User: The target is the bacterial Fe-S assembly protein IscX: MTRPIPHPASRFSWDNETAIVRALEAAYPRVSRFNLTPEKLEEMIRSLPGFMNGSGPPDDDIFNRLIIQWIDLDEDDDDGRWDAGA
The starting minibinder is: SEEEEDKEIERMLRELLRVLRNARGEELAAKLRRLLEKFKKFQGRVKSKRNKRIMRILLWIIRRMLNNPVSDDTREEVIRFLERLLRKMERQ

A model of the two together, with the target as the first chain:
């Protein structure tokens, strides 16, 4: 049985960084955030359920902001996630 | 000790914040390179799991800012993030 088709809870795009970060955490809870290239991060974002693929990112710097925001979600360090990137 | 680790990380956070608030261009880059070397040396001596995570974040931030031009918006977001982190450490 393949994984159920994700259904979008809401639609969002490059202008809603909070929604992108929440969707990234939900979709990739074990991915190391420290080793992602901008190209890989864009690919991951464009694959998120509910992401509207109508435009490109507003600037390259958005990927730095998104990583910082994504790391900021993980203030509880009981999860061994940050060790997995080694 | 862990108390000494925490105090040193607080000092490092305040120093990084000062640099980010007050320096631009080549001065910023020079100061960040100096902080990178200082923080790398301290990272090897950190024992606490929590503080190891904080050091990874700080080094990641410094490396990204040195290797890529960053907008004023990103610098401001980094400053806000570091301020939140510092306040959490001070509450303990």

Model: All structures and changes in binding here are predicted, not measured.

User: The first mutant swaps binder arginine 53 to leucine, glutamate 77 to aspartate and arginine 84 to asparagine. The originals touch target Trp82, Arg65 and Gln69, and Asp72, respectively. What happens?

Model: Affinity is expected to fall, so the start remains the incumbent. No reliable pose emerges, perhaps partly because asparagine cannot form a salt bridge with target Asp72.

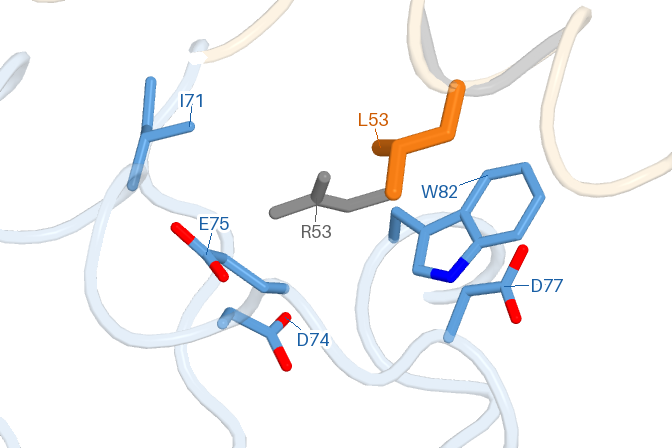
Arginine 53 to leucine, overlaid on the earlier pose near target Glu75 and Trp82, with the old side chain gray, the new orange and the target blue. The close-ups each come from a single predicted structure, whose polar contacts are dashed; only those that persist from model to model count as bonds in the text.

User: What about valine 70 to isoleucine, aspartate 73 to lysine and arginine 84 to lysine? The valine grazes target Asp61 and Asn64, the aspartate has no steady partner, and the arginine pairs with target Asp72.

Model: This mutant is expected to enhance affinity and becomes the incumbent. Ile70 still only grazes, Lys73 pairs with target Glu17 and lies against Arg65, and Lys84 bridges target Asp72 and Asp76. Better pairing with acidic residues probably helps.

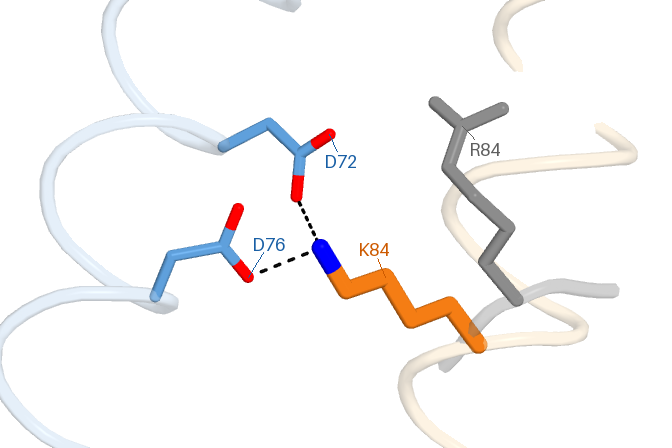
Arginine 84 to lysine, beside target Asp72 and Asp76.

User: And arginine 56 to glutamate, threonine 74 to alanine and phenylalanine 81 to asparagine? On the target, the arginine touches Phe34, the threonine hydrogen-bonds to Asp61 and Arg65, and the phenylalanine covers Ile68, Ile71 and Asp72.

Model: A large reduction in affinity is expected. The binder cannot be placed confidently, plausibly because it loses both a hydrogen-bonding hydroxyl and a hydrophobic ring.

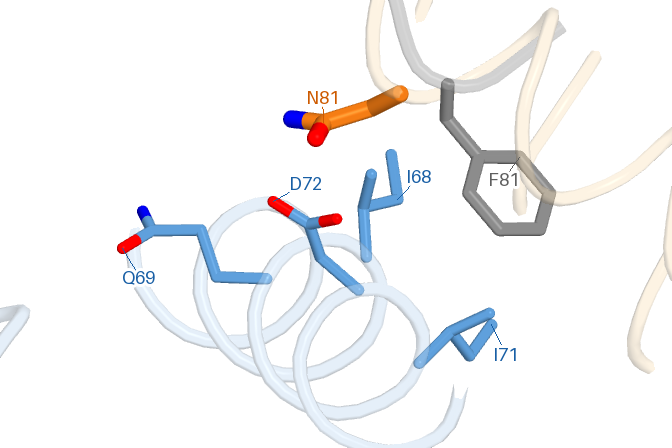
Phenylalanine 81 to asparagine, near target Ile68, Ile71 and Asp72.

User: How about lysine 73 to methionine, phenylalanine 81 to tyrosine and lysine 84 to isoleucine? The lysines pair with target Glu17, Asp72 and Asp76, while the ring rests on target Ile68 and Ile71.

Model: These are expected to reduce affinity sharply, and the pose is uncertain. Neutral replacements forfeit the salt bridges, and tyrosine's hydroxyl may suit the hydrophobic patch poorly.

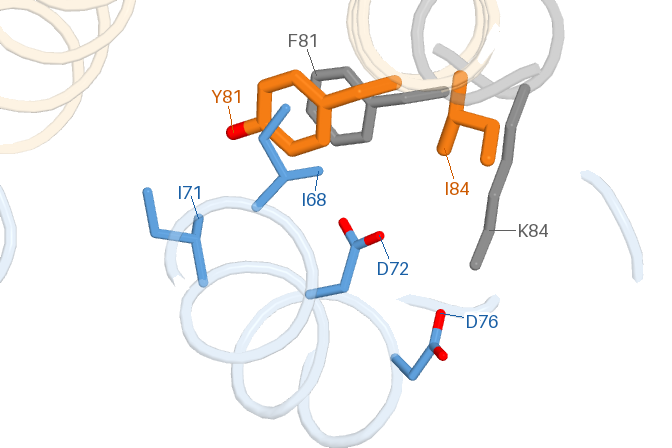
Phenylalanine 81 to tyrosine and lysine 84 to isoleucine, near target Ile68, Asp72 and Asp76.

User: What of lysine 84 to leucine and lysine 88 to glutamate? The former bridges target Asp72 and Asp76, the latter target Glu75.

Model: Expected affinity drops steeply, with no dependable pose. Removing two positive charges and adding a negative one likely repels this acidic stretch of the target.

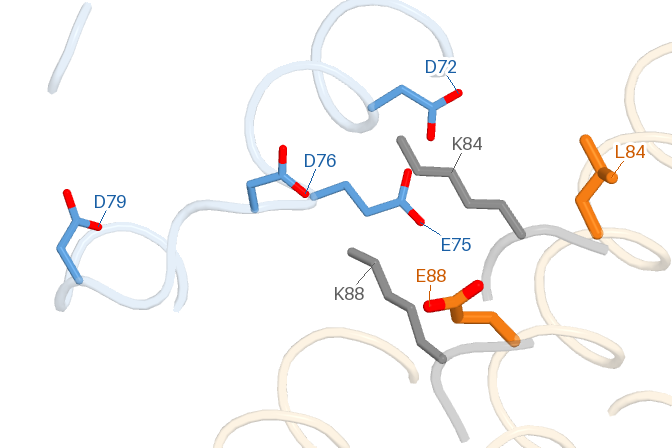
Lysine 84 to leucine and lysine 88 to glutamate, near target Asp72, Glu75 and Asp76.

User: And arginine 53 to tyrosine with arginine 56 to glutamate? In the incumbent, Arg53 pairs with target Asp74 and Glu75, and Arg56 leans on target Phe34.

Model: The pair is expected to enhance affinity and is carried forward. Tyr53 hydrogen-bonds to target Arg33 and Asp74 and contacts Phe34 and Trp82, while binder Glu56 still meets target Phe34. Tyrosine may suit this mixed aromatic and polar surface, though neither swap is isolated.

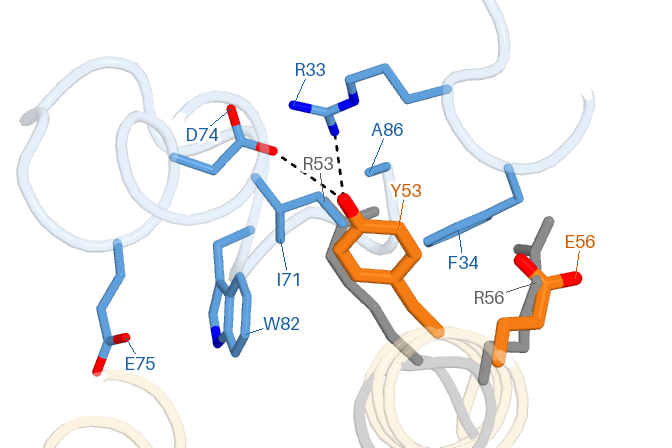
Arginine 53 to tyrosine and arginine 56 to glutamate, near target Arg33, Phe34, Asp74 and Trp82.

User: What about isoleucine 70 to leucine, glutamate 77 to arginine and lysine 88 to glutamate? On the target, the isoleucine skims Asp61 and Asn64, the glutamate meets Arg65 and Gln69, and the lysine touches Glu75 and pairs with Asp83.

Model: Affinity is expected to be much reduced. No trustworthy pose results, but repulsion is plausible: Arg77 would face target Arg65, and Glu88 the target's acids.

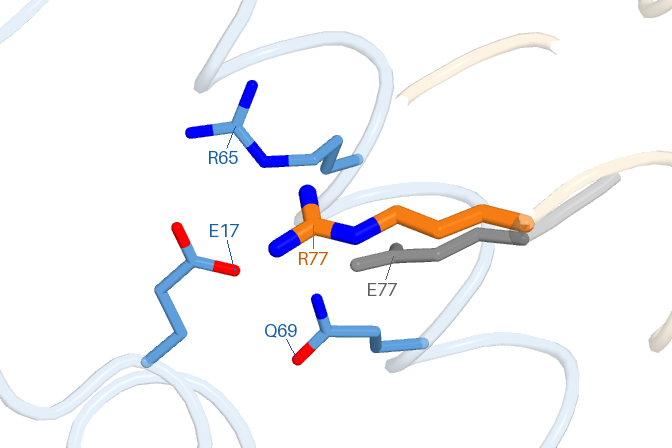
Glutamate 77 to arginine, overlaid on the earlier pose near target Glu17, Arg65 and Gln69.

User: And threonine 74 to isoleucine with lysine 84 to arginine? The threonine hydrogen-bonds to target Asp61, and the lysine bridges target Asp72 and Asp76.

Model: This is expected to reduce affinity greatly. Ile74 keeps the packing without the hydrogen bond, Arg84 reaches only target Asp72, and binder Ser71 loses its backbone bond to target Asp61. These polar losses probably add up.

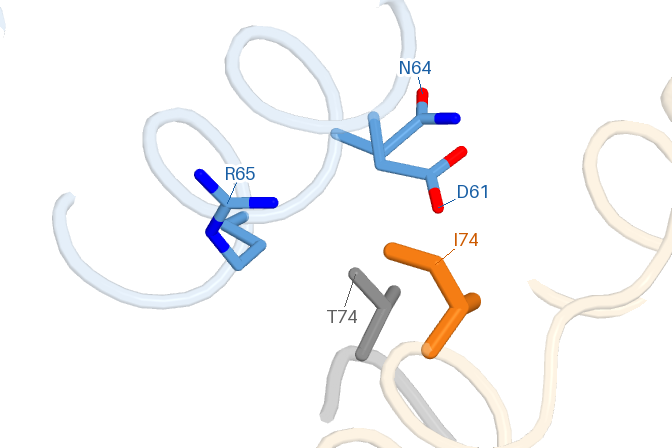
Threonine 74 to isoleucine, near target Asp61, Asn64 and Arg65.

User: What does lysine 49 to proline do? The lysine just brushes target Gly85.

Model: Expected affinity is essentially unchanged, so the incumbent stays. Proline brushes the same residue, and binder Arg50 loses a salt bridge to target Asp83, which apparently matters little.

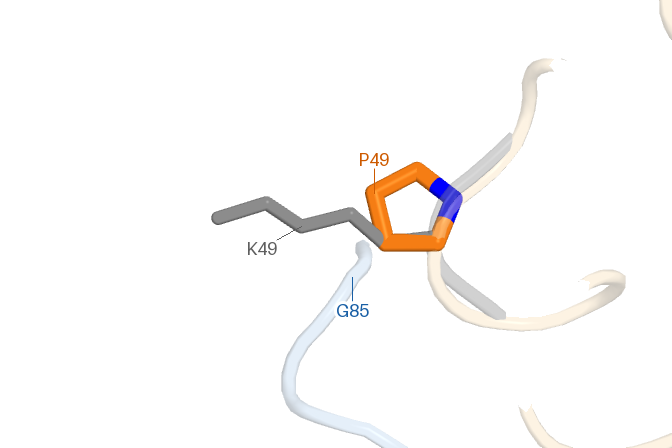
Lysine 49 to proline, beside target Gly85.

User: How about tyrosine 53 to phenylalanine, glutamate 56 to tyrosine and leucine 85 to methionine? The originals respectively hydrogen-bond to target Arg33 and Asp74, touch Phe34, and touch Trp82.

Model: A large loss of affinity is expected. All three keep their packing, but Phe53 lacks the hydrogen bonds, and binder Ile57 and Val78 lose contact with target Ile71 and Ile68. Either loss could contribute.

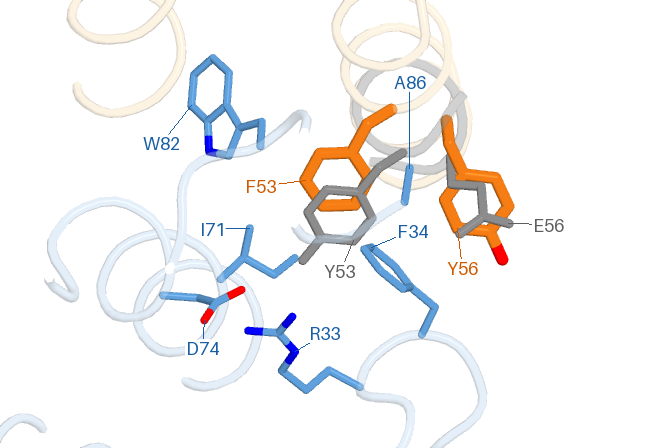
Tyrosine 53 to phenylalanine and glutamate 56 to tyrosine, near target Arg33, Phe34 and Asp74.

User: And glutamate 56 to glycine with glutamate 77 to glutamine? Glu56 rests on target Phe34, while Glu77 touches target Arg65 and hydrogen-bonds to Gln69.

Model: Together they are expected to reduce affinity. Gly56 hardly reaches target Phe34, and Gln77 contacts target Arg65 and Ile68 without the hydrogen bond. Glycine may cost both packing and helix stability.

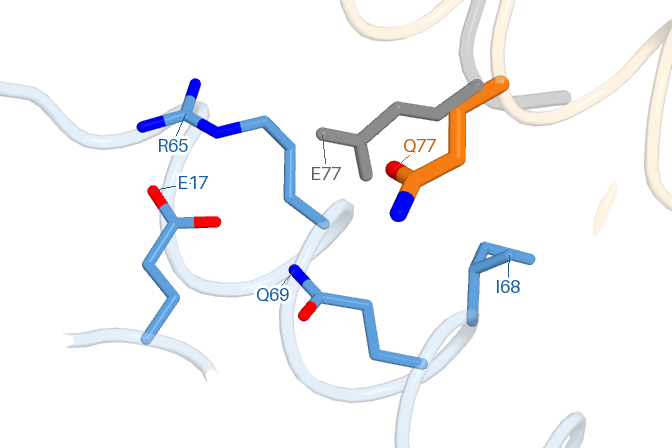
Glutamate 77 to glutamine, near target Arg65, Ile68 and Gln69.

User: What of aspartate 6 to lysine, serine 71 to glycine and phenylalanine 81 to leucine? The aspartate has no steady contact, the serine hydrogen-bonds to target Asp61, and the ring covers target Ile68, Ile71 and Asp72.

Model: Enhanced affinity is expected, making this the incumbent. Lys6 stays off the interface, Gly71 keeps the backbone bond, and Leu81 covers the same patch. Binder Leu85 and Lys88 gain packing and a salt bridge, respectively, with target Glu75. The smaller leucine may let the helix settle better, though the credit cannot be separated.

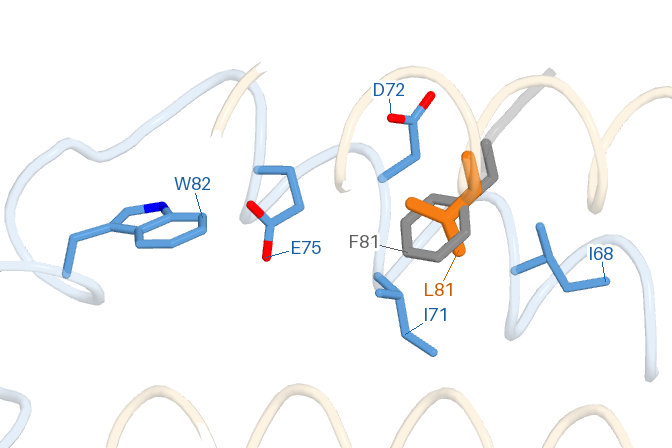
Phenylalanine 81 to leucine, near target Ile68, Ile71, Asp72 and Glu75.

User: And lysine 49 to arginine, arginine 50 to methionine and threonine 74 to isoleucine? They currently touch target Gly85, Trp82, and Asp61 and Arg65, respectively.

Model: This mutant is expected to reduce affinity severely and has no clear pose. Every mutant replacing binder Thr74 so far fares badly, suggesting its hydroxyl matters, although other swaps always accompany it.

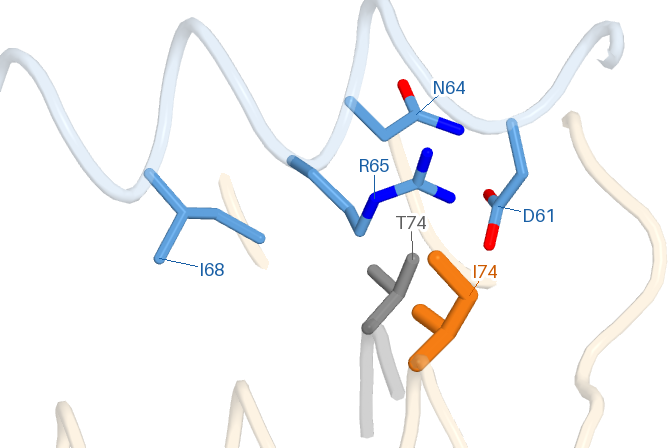
Threonine 74 to isoleucine, overlaid on the earlier pose near target Asp61 and Arg65.

User: What about glutamate 77 to alanine alone? The glutamate touches target Arg65, hydrogen-bonds to Gln69 and sits near Glu17.

Model: The swap is expected to enhance affinity and joins the incumbent. Alanine makes only glancing contacts, but binder Thr74 gains a hydrogen bond to target Arg65, and binder Lys84 one to target Asp72's backbone. Relief of repulsion from target Glu17, with a small, helix-favoring side chain, may outweigh the lost bond.

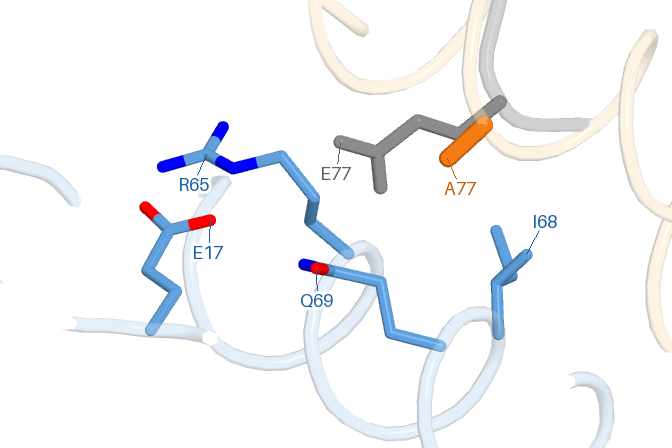
Glutamate 77 to alanine, near target Glu17, Arg65 and Gln69.

User: And glutamate 3 to arginine with lysine 49 to proline? Neither now contacts the target steadily.

Model: No appreciable change in affinity is expected, and neither is kept. Arg3 makes no steady contact, while Pro49 and binder Arg50 meet target Trp82, seemingly to little effect.

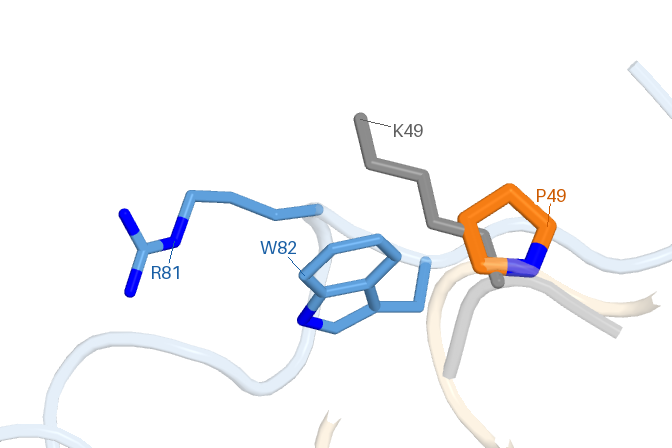
Lysine 49 to proline, beside target Arg81 and Trp82.

User: How about glutamate 10 to isoleucine, leucine 59 to isoleucine and asparagine 68 to threonine? Only the asparagine reaches the target, grazing its Asn64.

Model: Expected affinity holds level, and the incumbent stands. Binder Thr68 and Arg64 gain hydrogen bonds to target Asn64; the contacts do not explain why no benefit follows.

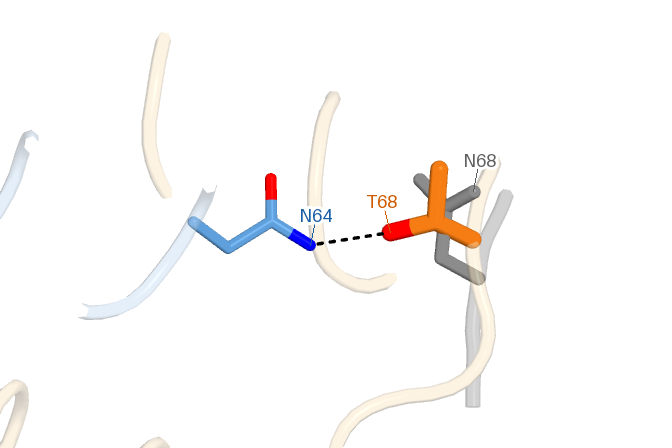
Asparagine 68 to threonine, beside target Asn64.

User: What does lysine 88 to arginine do? The lysine bonds to both the side chain and backbone of target Glu75.

Model: It is expected to reduce affinity. Arginine pairs with target Glu75 and Asp78 and touches Trp82, but loses the backbone bond. Binder Arg50 also loses its bridge to target Glu75, and Lys84 its bond to target Asp72's backbone. The bulkier group may disturb this network.

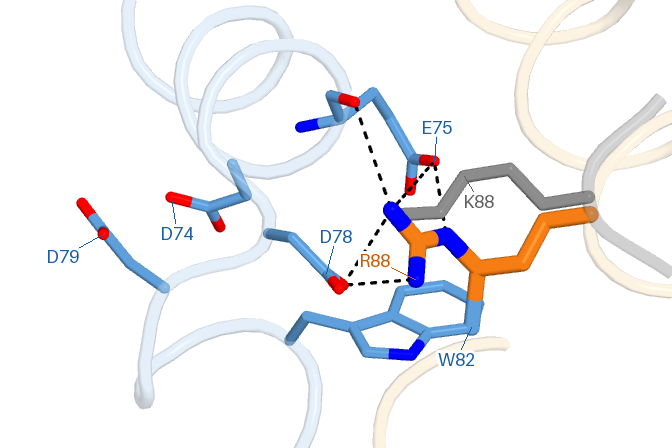
Lysine 88 to arginine, near target Glu75, Asp78 and Trp82.

User: And tyrosine 53 to serine, glycine 71 to arginine and alanine 77 to tyrosine? On the target, the tyrosine touches Phe34, the glycine's backbone bonds to Asp61, and the alanine skims Arg65, Ile68 and Gln69.

Model: Lower affinity is expected. Ser53 loses contact, Arg71 lies against target Asp59 and Asp61 without the backbone bond, and Tyr77 meets target Arg65 and Gln69. Binder Thr74 also loses its bond to target Arg65. The added packing apparently cannot compensate.

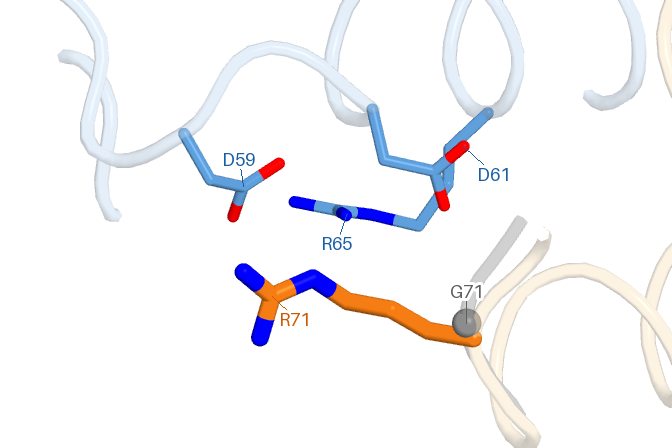
Glycine 71 to arginine, near target Asp59, Asp61 and Arg65.

User: Which design is best overall, and what does this target want?

Model: The incumbent from glutamate 77 to alanine is best, with far higher expected affinity than the start: SEEEEKKEIERMLRELLRVLRNARGEELAAKLRRLLEKFKKFQGRVKSKRNKYIMEILLWIIRRMLNNPIGDKTREAVIRLLEKLLRKMERQ

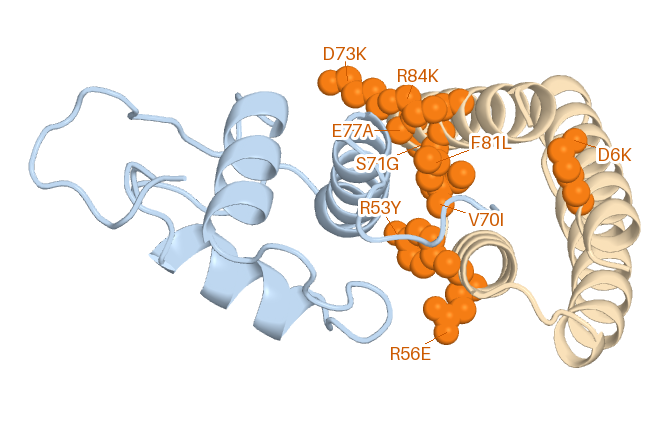
The final complex, with the target pale blue, the binder pale orange and side chains differing from the start as orange spheres.

The predictions favor a hydrophobic center: binder Tyr53, Ile57 and Trp60 on target Phe34, and binder Trp60, Val78 and Leu81 on target Ile68. At one edge they favor a hydroxyl at binder position 74 and a backbone bond from position 71, both to target Asp61. At the other, they favor binder Arg50, Lys84 and Lys88 against target Asp72, Glu75 and Asp76.

Single swaps support alanine over glutamate at binder position 77 and lysine over arginine at 88. Less directly, the combined swaps argue against neutral residues at 84, acid at 88, polar groups at 81, and removing the hydroxyl at 53 or 74.